# Mutations in a minibinder against a DUF1330 domain-containing protein

The target is a DUF1330 domain-containing protein from Halobacteria.

Target sequence: MFEVVCGLVTSITIAEMSTETDSSRKGYALFLEEITDWESYLNDYLPVAAETIENHDGEVIVGHPDPEVIEGEWEHGMSVVIEFPSVADAQAWYDDPAYQEVKLIRVEACEYAHAVICPSFSPEDLPG

Starting binder sequence: MKKEEILEAFAKVKKELIKIIKSEFQIRFADFVENIRIYLVEQGKLKAAEYALKFLRKLYKKLQ

This is the structural model for those sequences.
């Protein structure tokens, strides 16, 4: 039974990989922002953000409103890392009209708001 | 056992795993919001902390 299950899983995985490039690498959305309007963030932004992240198979793997600063200016810097199955999934989440409806609420709730999307690190991305 | 029956069993297992993952999302997201609530209480922003508590209650209802 185990070998049959492994064979079927392998076959399905191979077929999926033959139709997609780079989709197997995780994608990450990183946020650094200082929230000054917690009411808008918690009432109007976060419930929609949570639903859209879940719908795109995202997982919040770092979420801290005021992490310990070890150097530089980072005080009160809400630090969030959201992991997605791929960069394409992270981008699809960000571009989702449901998320975009509330994205400005997050930005306007902050003194500053920075966000990037990048793939997981891979040796194939290195020169040579 | 027919190939179709094996594939259907896999689909059922995958569906149950998706339910478990969604429950874990709600739990992890609630932990994130709880971190926010604790921070707000420590900062003396008690009205904002009440909004975090309201959101926590909403998240926990989805686990039922």

All structures and binding effects here are computed predictions, not experimental measurements.

## Tyr39Glu

Is there any binding benefit from Tyr39Glu? None: it is predicted to be a severe liability. In the starting design, which is the first parent, Tyr39 on binder helix 2 rests against the target's Trp38, Pro65 and Asp66. With glutamate there, the binder has no reliable modelled position on the target. The mutation removes a ring suited to tryptophan and proline and brings a negative charge near Asp66, and either change could account for the loss.

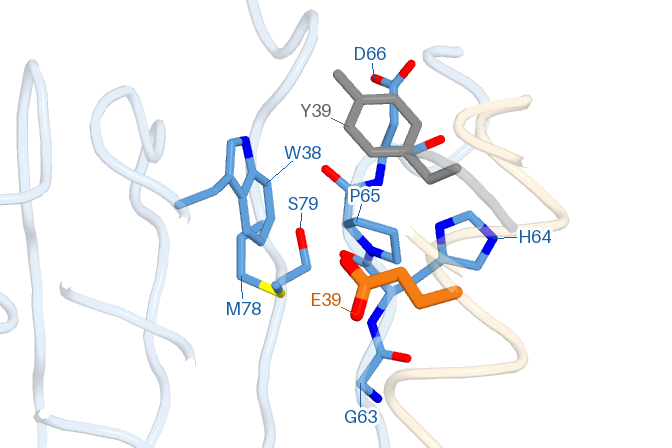
Tyr39Glu overlaid on the parent's pose near target Trp38, Pro65 and Asp66, with the old side chain gray, the new one orange and target residues blue. Here and below, any dashes link polar atoms that lie close in one sampled model; the text follows the consensus of the predictions, so the two can differ.

## Leu40His

What is the verdict on Leu40His? Strongly detrimental to predicted binding. The parent's Leu40, on helix 2, lies against target Trp38, whereas the histidine variant cannot be placed with confidence. A polar, rigid ring is probably a poor substitute for leucine's branched hydrocarbon beside the tryptophan.

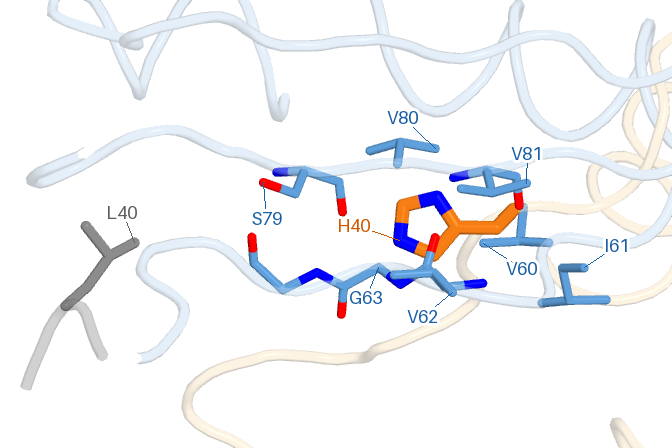
Leu40His overlaid on the parent's pose, with target residues including Val60, Gly63 and Val80.

## Phe25His

Is the effect of Phe25His on affinity positive, negative or null? Negative in the prediction, by a wide margin. Phe25, on binder helix 2, covers Ala50, Ile53 and Glu54 on a target helix. Histidine keeps a ring but is smaller and more polar, which may suit this patch less well. The variant's placement is too uncertain to show what it touches.

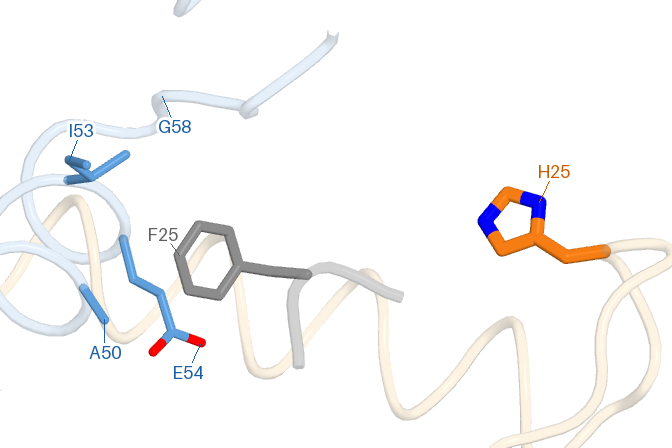
Phe25His overlaid on the parent's pose beside target Ala50, Ile53, Glu54 and Gly58.

## Ala48Asp

Is binding lost with Ala48Asp? No, it is predicted to improve. Ala48, on binder helix 3, only grazes the target's Trp38 and Leu42, while aspartate reaches far enough to settle against Trp38. That fuller contact may contribute, although it does not show whether the charge matters too. This variant becomes the parent.

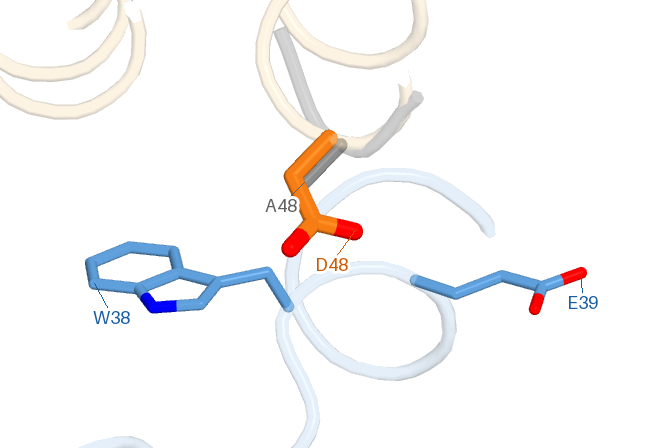
Ala48Asp with target Trp38 and Glu39.

## Phe32Met

If I introduce Phe32Met, does binding go down? Yes, predicted binding drops sharply. In the parent, Phe32 on helix 2 spans the target's Leu46, Val60, Gly63, Met78 and Val80. Methionine still meets Leu46, Gly63 and Met78 but loses both valines. Being hydrophobic seems insufficient here: a broad, rigid ring probably fills the space between the target's helix and strands better than a slender, flexible chain.

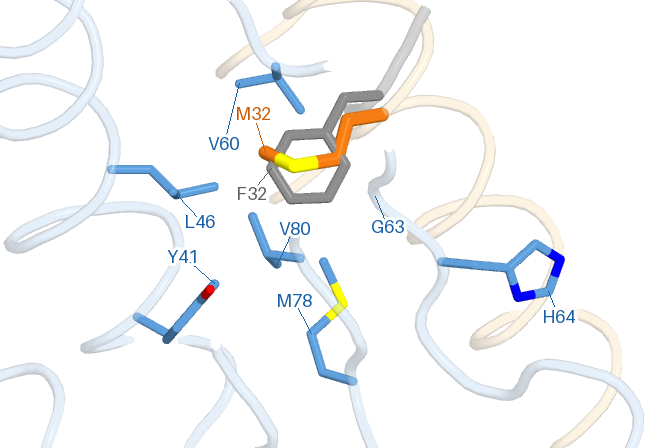
Phe32Met among target residues including Leu46, Val60, Gly63, Met78 and Val80.

## Glu42Lys

Does Glu42Lys bring any binding benefit? No benefit and no harm are predicted. Binder position 42 is on helix 2, and neither glutamate nor lysine makes a lasting contact with the target from there. The target is rich in acidic residues, but this charge reversal apparently lies too far from them to help. The parent keeps Glu42.

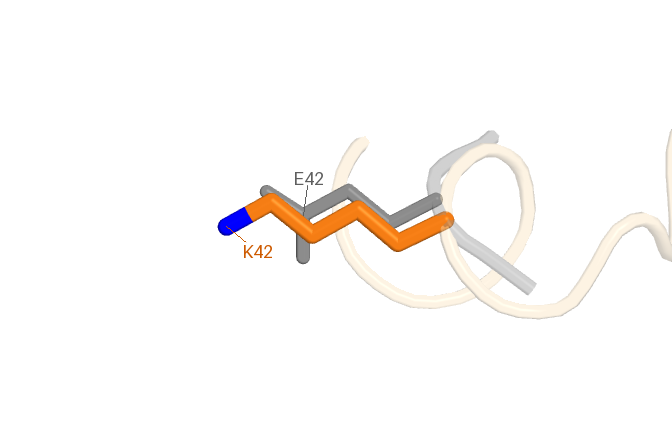
Glu42Lys, with no target residue near enough to be drawn.

## Leu40Gln

What is the verdict on Leu40Gln? Highly detrimental, according to the prediction. The parent's leucine contacts target Trp38, and no dependable arrangement of the complex emerges with glutamine. The two side chains are similar in size, so the likely trouble is the polar amide, the loss of leucine's shape, or both.

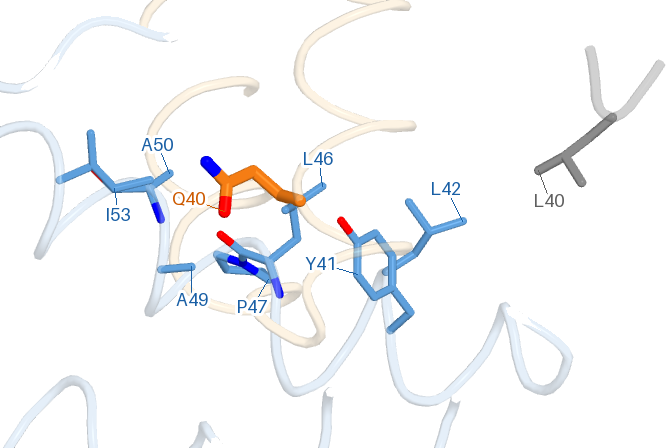
Leu40Gln overlaid on the parent's pose, with target residues including Tyr41, Leu42 and Leu46.

## Phe25Gln

Is the effect of Phe25Gln on affinity positive, negative or null? The computed effect is strongly negative. The binder gives up the ring that lies over target Ala50, Ile53 and Glu54, and its position on the target becomes uncertain. A plausible reading is that glutamine loses this packing and supplies nothing in its place.

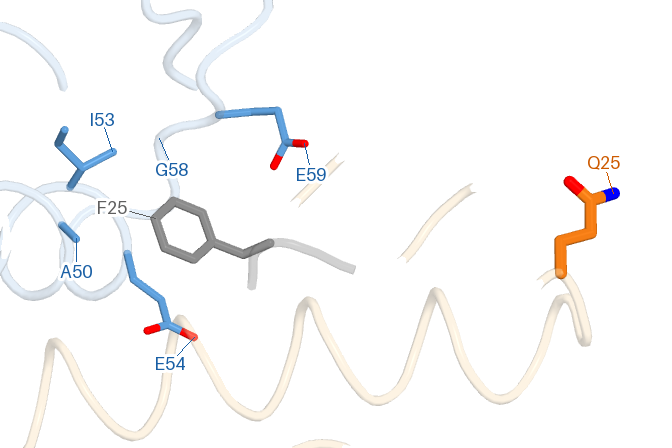
Phe25Gln overlaid on the parent's pose near target Ala50, Ile53, Glu54 and Glu59.

## Ala52Trp

Is binding lost with Ala52Trp? Yes, modelled binding declines steeply. The methyl group of Ala52, on binder helix 3, sits against target Leu42, and the tryptophan variant yields no trustworthy pose. Where a side chain as short as alanine already reaches the target, there is probably no room for a large double ring.

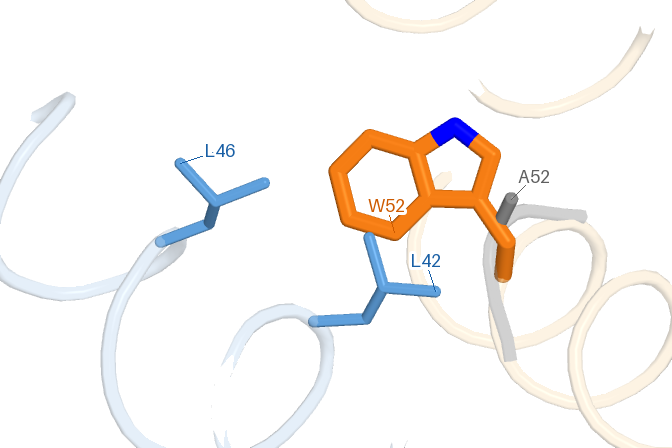
Ala52Trp with target Leu42 and Leu46.

## Leu40Met

If I introduce Leu40Met, does binding go down? Yes, it is expected to fall a long way. Methionine could in principle replace leucine's hydrophobic contact with target Trp38, yet this variant also lacks a well-defined place on the target. Taken with histidine and glutamine, the result suggests that binder position 40 depends on leucine's branched shape as well as its nonpolar character.

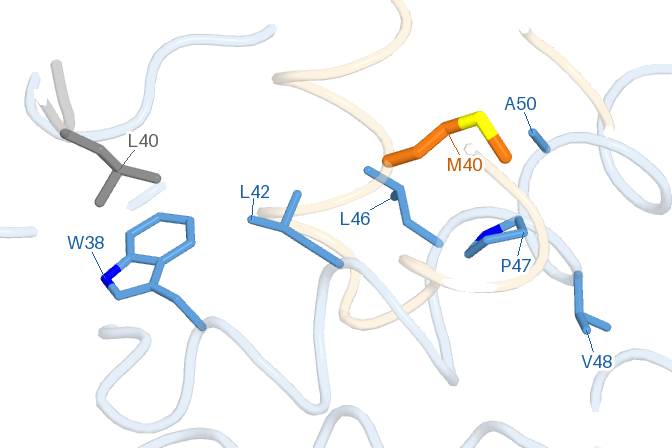
Leu40Met overlaid on the parent's pose, with target residues including Trp38, Leu42 and Leu46.

## Phe25Asn

Is there any binding benefit from Phe25Asn? None is predicted, but no harm either. Asparagine leaves the phenylalanine's patch of target Ala50, Ile53 and Glu54 and touches Glu59 instead. Elsewhere, binder Lys62 gains a salt bridge to target Glu54. These new contacts may offset the missing ring, though they do not explain why histidine and glutamine fare so much worse. The parent keeps Phe25.

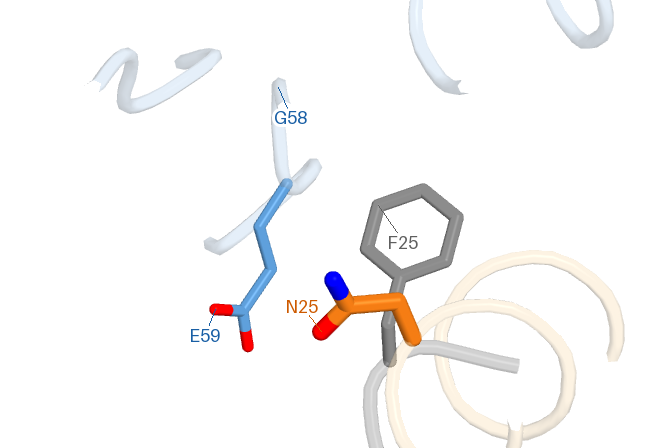
Phe25Asn with target Gly58 and Glu59, the parent overlaid on the variant's pose.

## Asp48Ser

What is the verdict on Asp48Ser? Very detrimental to computed binding. The parent's Asp48 leans on target Trp38, while the serine variant cannot be positioned reliably. Serine is shorter and uncharged, so aspartate's reach or charge may matter. Alanine lacks both as well, however, and the contacts leave the severity of this loss unexplained.

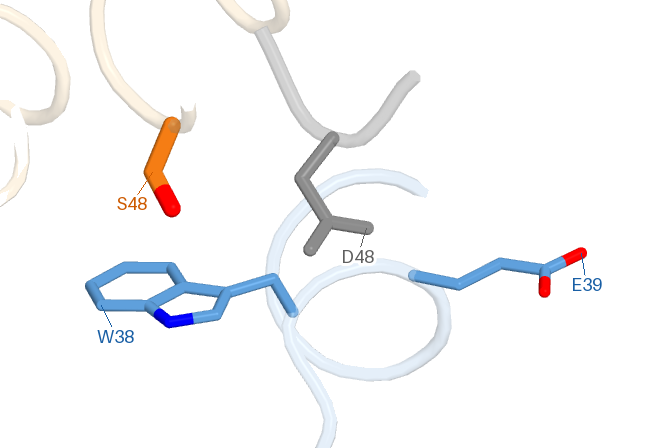
Asp48Ser overlaid on the parent's pose beside target Trp38 and Glu39.

## Lys22Leu

Is the effect of Lys22Leu on affinity positive, negative or null? Essentially null, as modelled. Lys22, in a binder loop, only brushes target Glu54, and leucine holds no consistent contact. Binder Ser23 gains a hydrogen bond to Glu54, while binder Phe32 loses target Val60 and Val80, and binder Asn35 loses its hydrogen bond to the backbone of target Gly63. These shifts may cancel out or simply matter little. Lys22 stays.

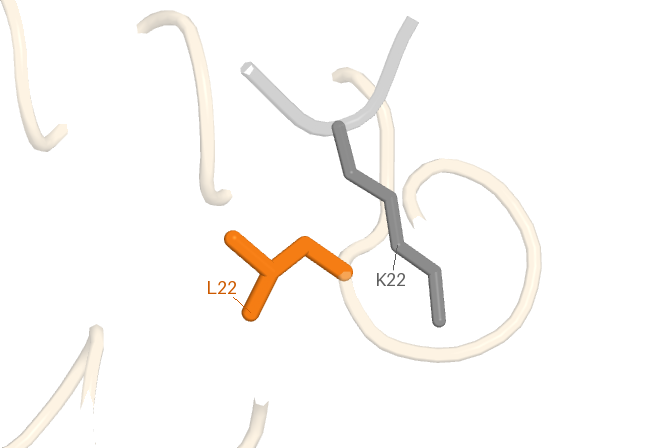
Lys22Leu, with the parent overlaid on the variant's pose and no target residue in range.

## Lys2Ser

Is binding lost with Lys2Ser? No, the prediction is a gain. Position 2 lies in the loop at the binder's N-terminus, where neither lysine nor serine steadily touches the target, so the contacts do not explain the result. Serine often caps the start of a helix and might stabilize the binder's own fold. The variant becomes the parent, carrying Lys2Ser/Ala48Asp.

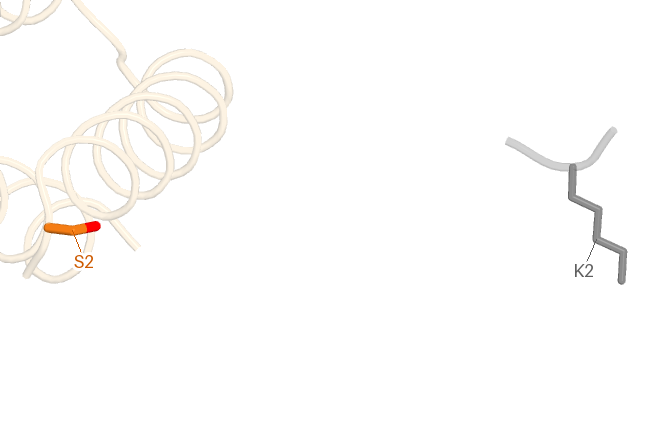
Lys2Ser, with the parent overlaid on the variant's pose and no target residue close enough to show.

## Arg37Met

If I introduce Arg37Met, does binding go down? No, it is predicted to go up. Neither side chain at this position on binder helix 2 keeps in contact with the target, but binder Lys54 now rests against target Asn43. The benefit is presumably indirect, perhaps through a change in how the binder's helices sit together. The parent is now Lys2Ser/Arg37Met/Ala48Asp.

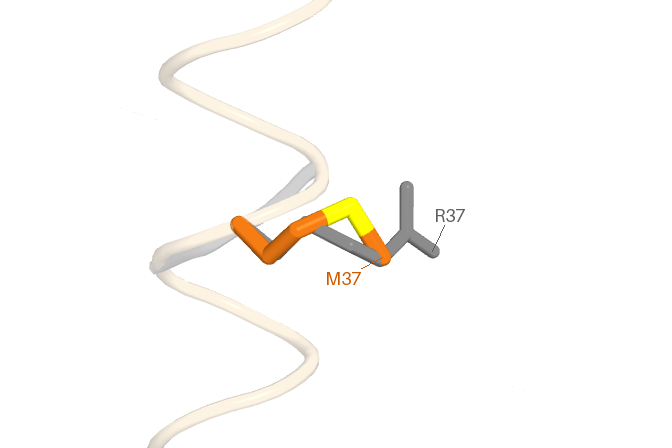
Arg37Met, with no target residue within drawing distance.

## Asp48Met

Does Asp48Met offer any binding benefit? None: it is a predicted liability. Methionine lies against target Trp38 just as the binder's aspartate does, so touching the tryptophan cannot by itself explain the preference. Aspartate's charge or compact shape may supply something that alanine, serine and methionine do not. The parent retains Asp48.

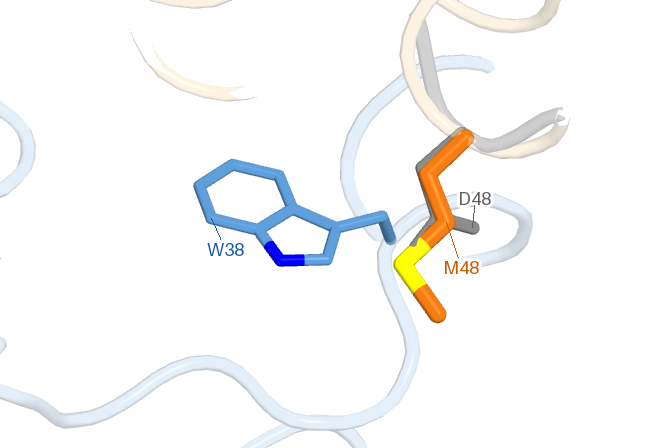
Asp48Met beside target Trp38.

## Phe25Glu

Is the effect of Phe25Glu on affinity positive, negative or null? The expected effect is negative. In this parent, Phe25 contacts target Ala50, Ile53, Glu54, Gly58 and Glu59. Glutamate keeps only Glu54 and Glu59 and adds a hydrogen bond to the backbone of target Val60. Binder Phe29 picks up target Ile53 and binder Ile36 picks up target Pro65, while binder Ala52 loses target Leu42. The gains apparently fail to repay the lost packing and the cost of placing an acid beside two others. Phe25 stays.

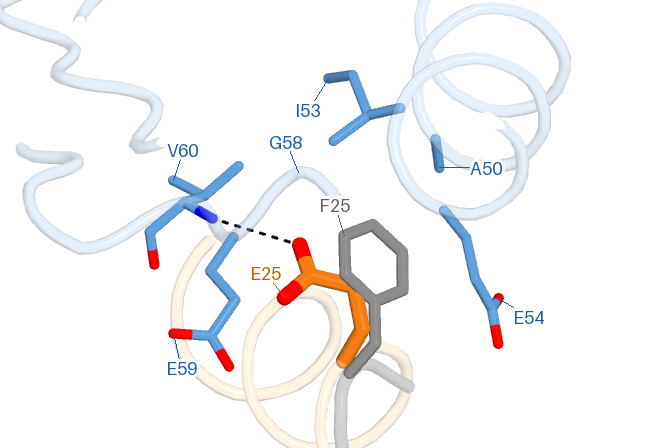
Phe25Glu with target Ala50, Ile53, Glu54, Gly58, Glu59 and Val60.

## The resulting design and what the target favors

The best design of the series is Lys2Ser/Arg37Met/Ala48Asp. It is predicted to bind far better than the starting design, and its interface is modelled with confidence.

Final binder sequence: MSKEEILEAFAKVKKELIKIIKSEFQIRFADFVENIMIYLVEQGKLKDAEYALKFLRKLYKKLQ

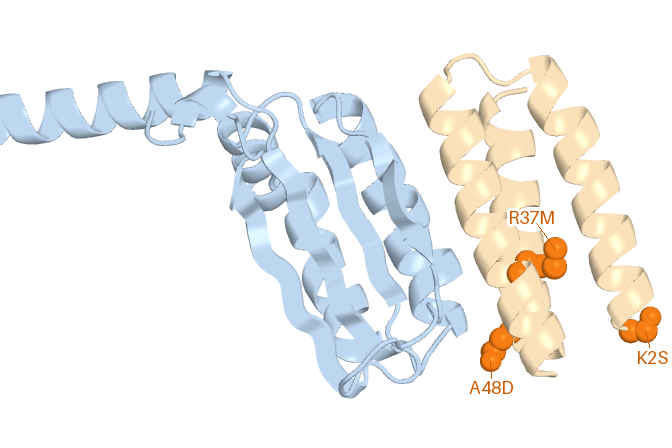
The whole final complex, with the target pale blue, the binder pale orange and the side chains of Lys2Ser/Arg37Met/Ala48Asp as orange spheres.

The predictions favor a closely fitted, largely hydrophobic face on binder helices 2 and 3. Around target Trp38, they prefer aromatic Tyr39 to an acid, Leu40 to histidine, glutamine or methionine, and Asp48 to alanine, serine or methionine. They favor the ring of binder Phe32 against target Leu46, Gly63 and Met78, and the small Ala52 against target Leu42. At binder position 25, phenylalanine suits the patch around target Ile53, and only asparagine, with different contacts, matches it among the replacements tried.

Binder Phe29, Ile36, Tyr51 and Phe55 complete the modelled packing, while Arg28 and Lys62 form salt bridges to target Glu59 and Glu51, respectively, though no variant tests these positions. Away from the interface, the predictions favor Ser2 and Met37 in the binder. They argue against great bulk at binder position 52, glutamate at 25 or 39 near the target's own acids, and treating methionine as interchangeable with Phe32 or Leu40.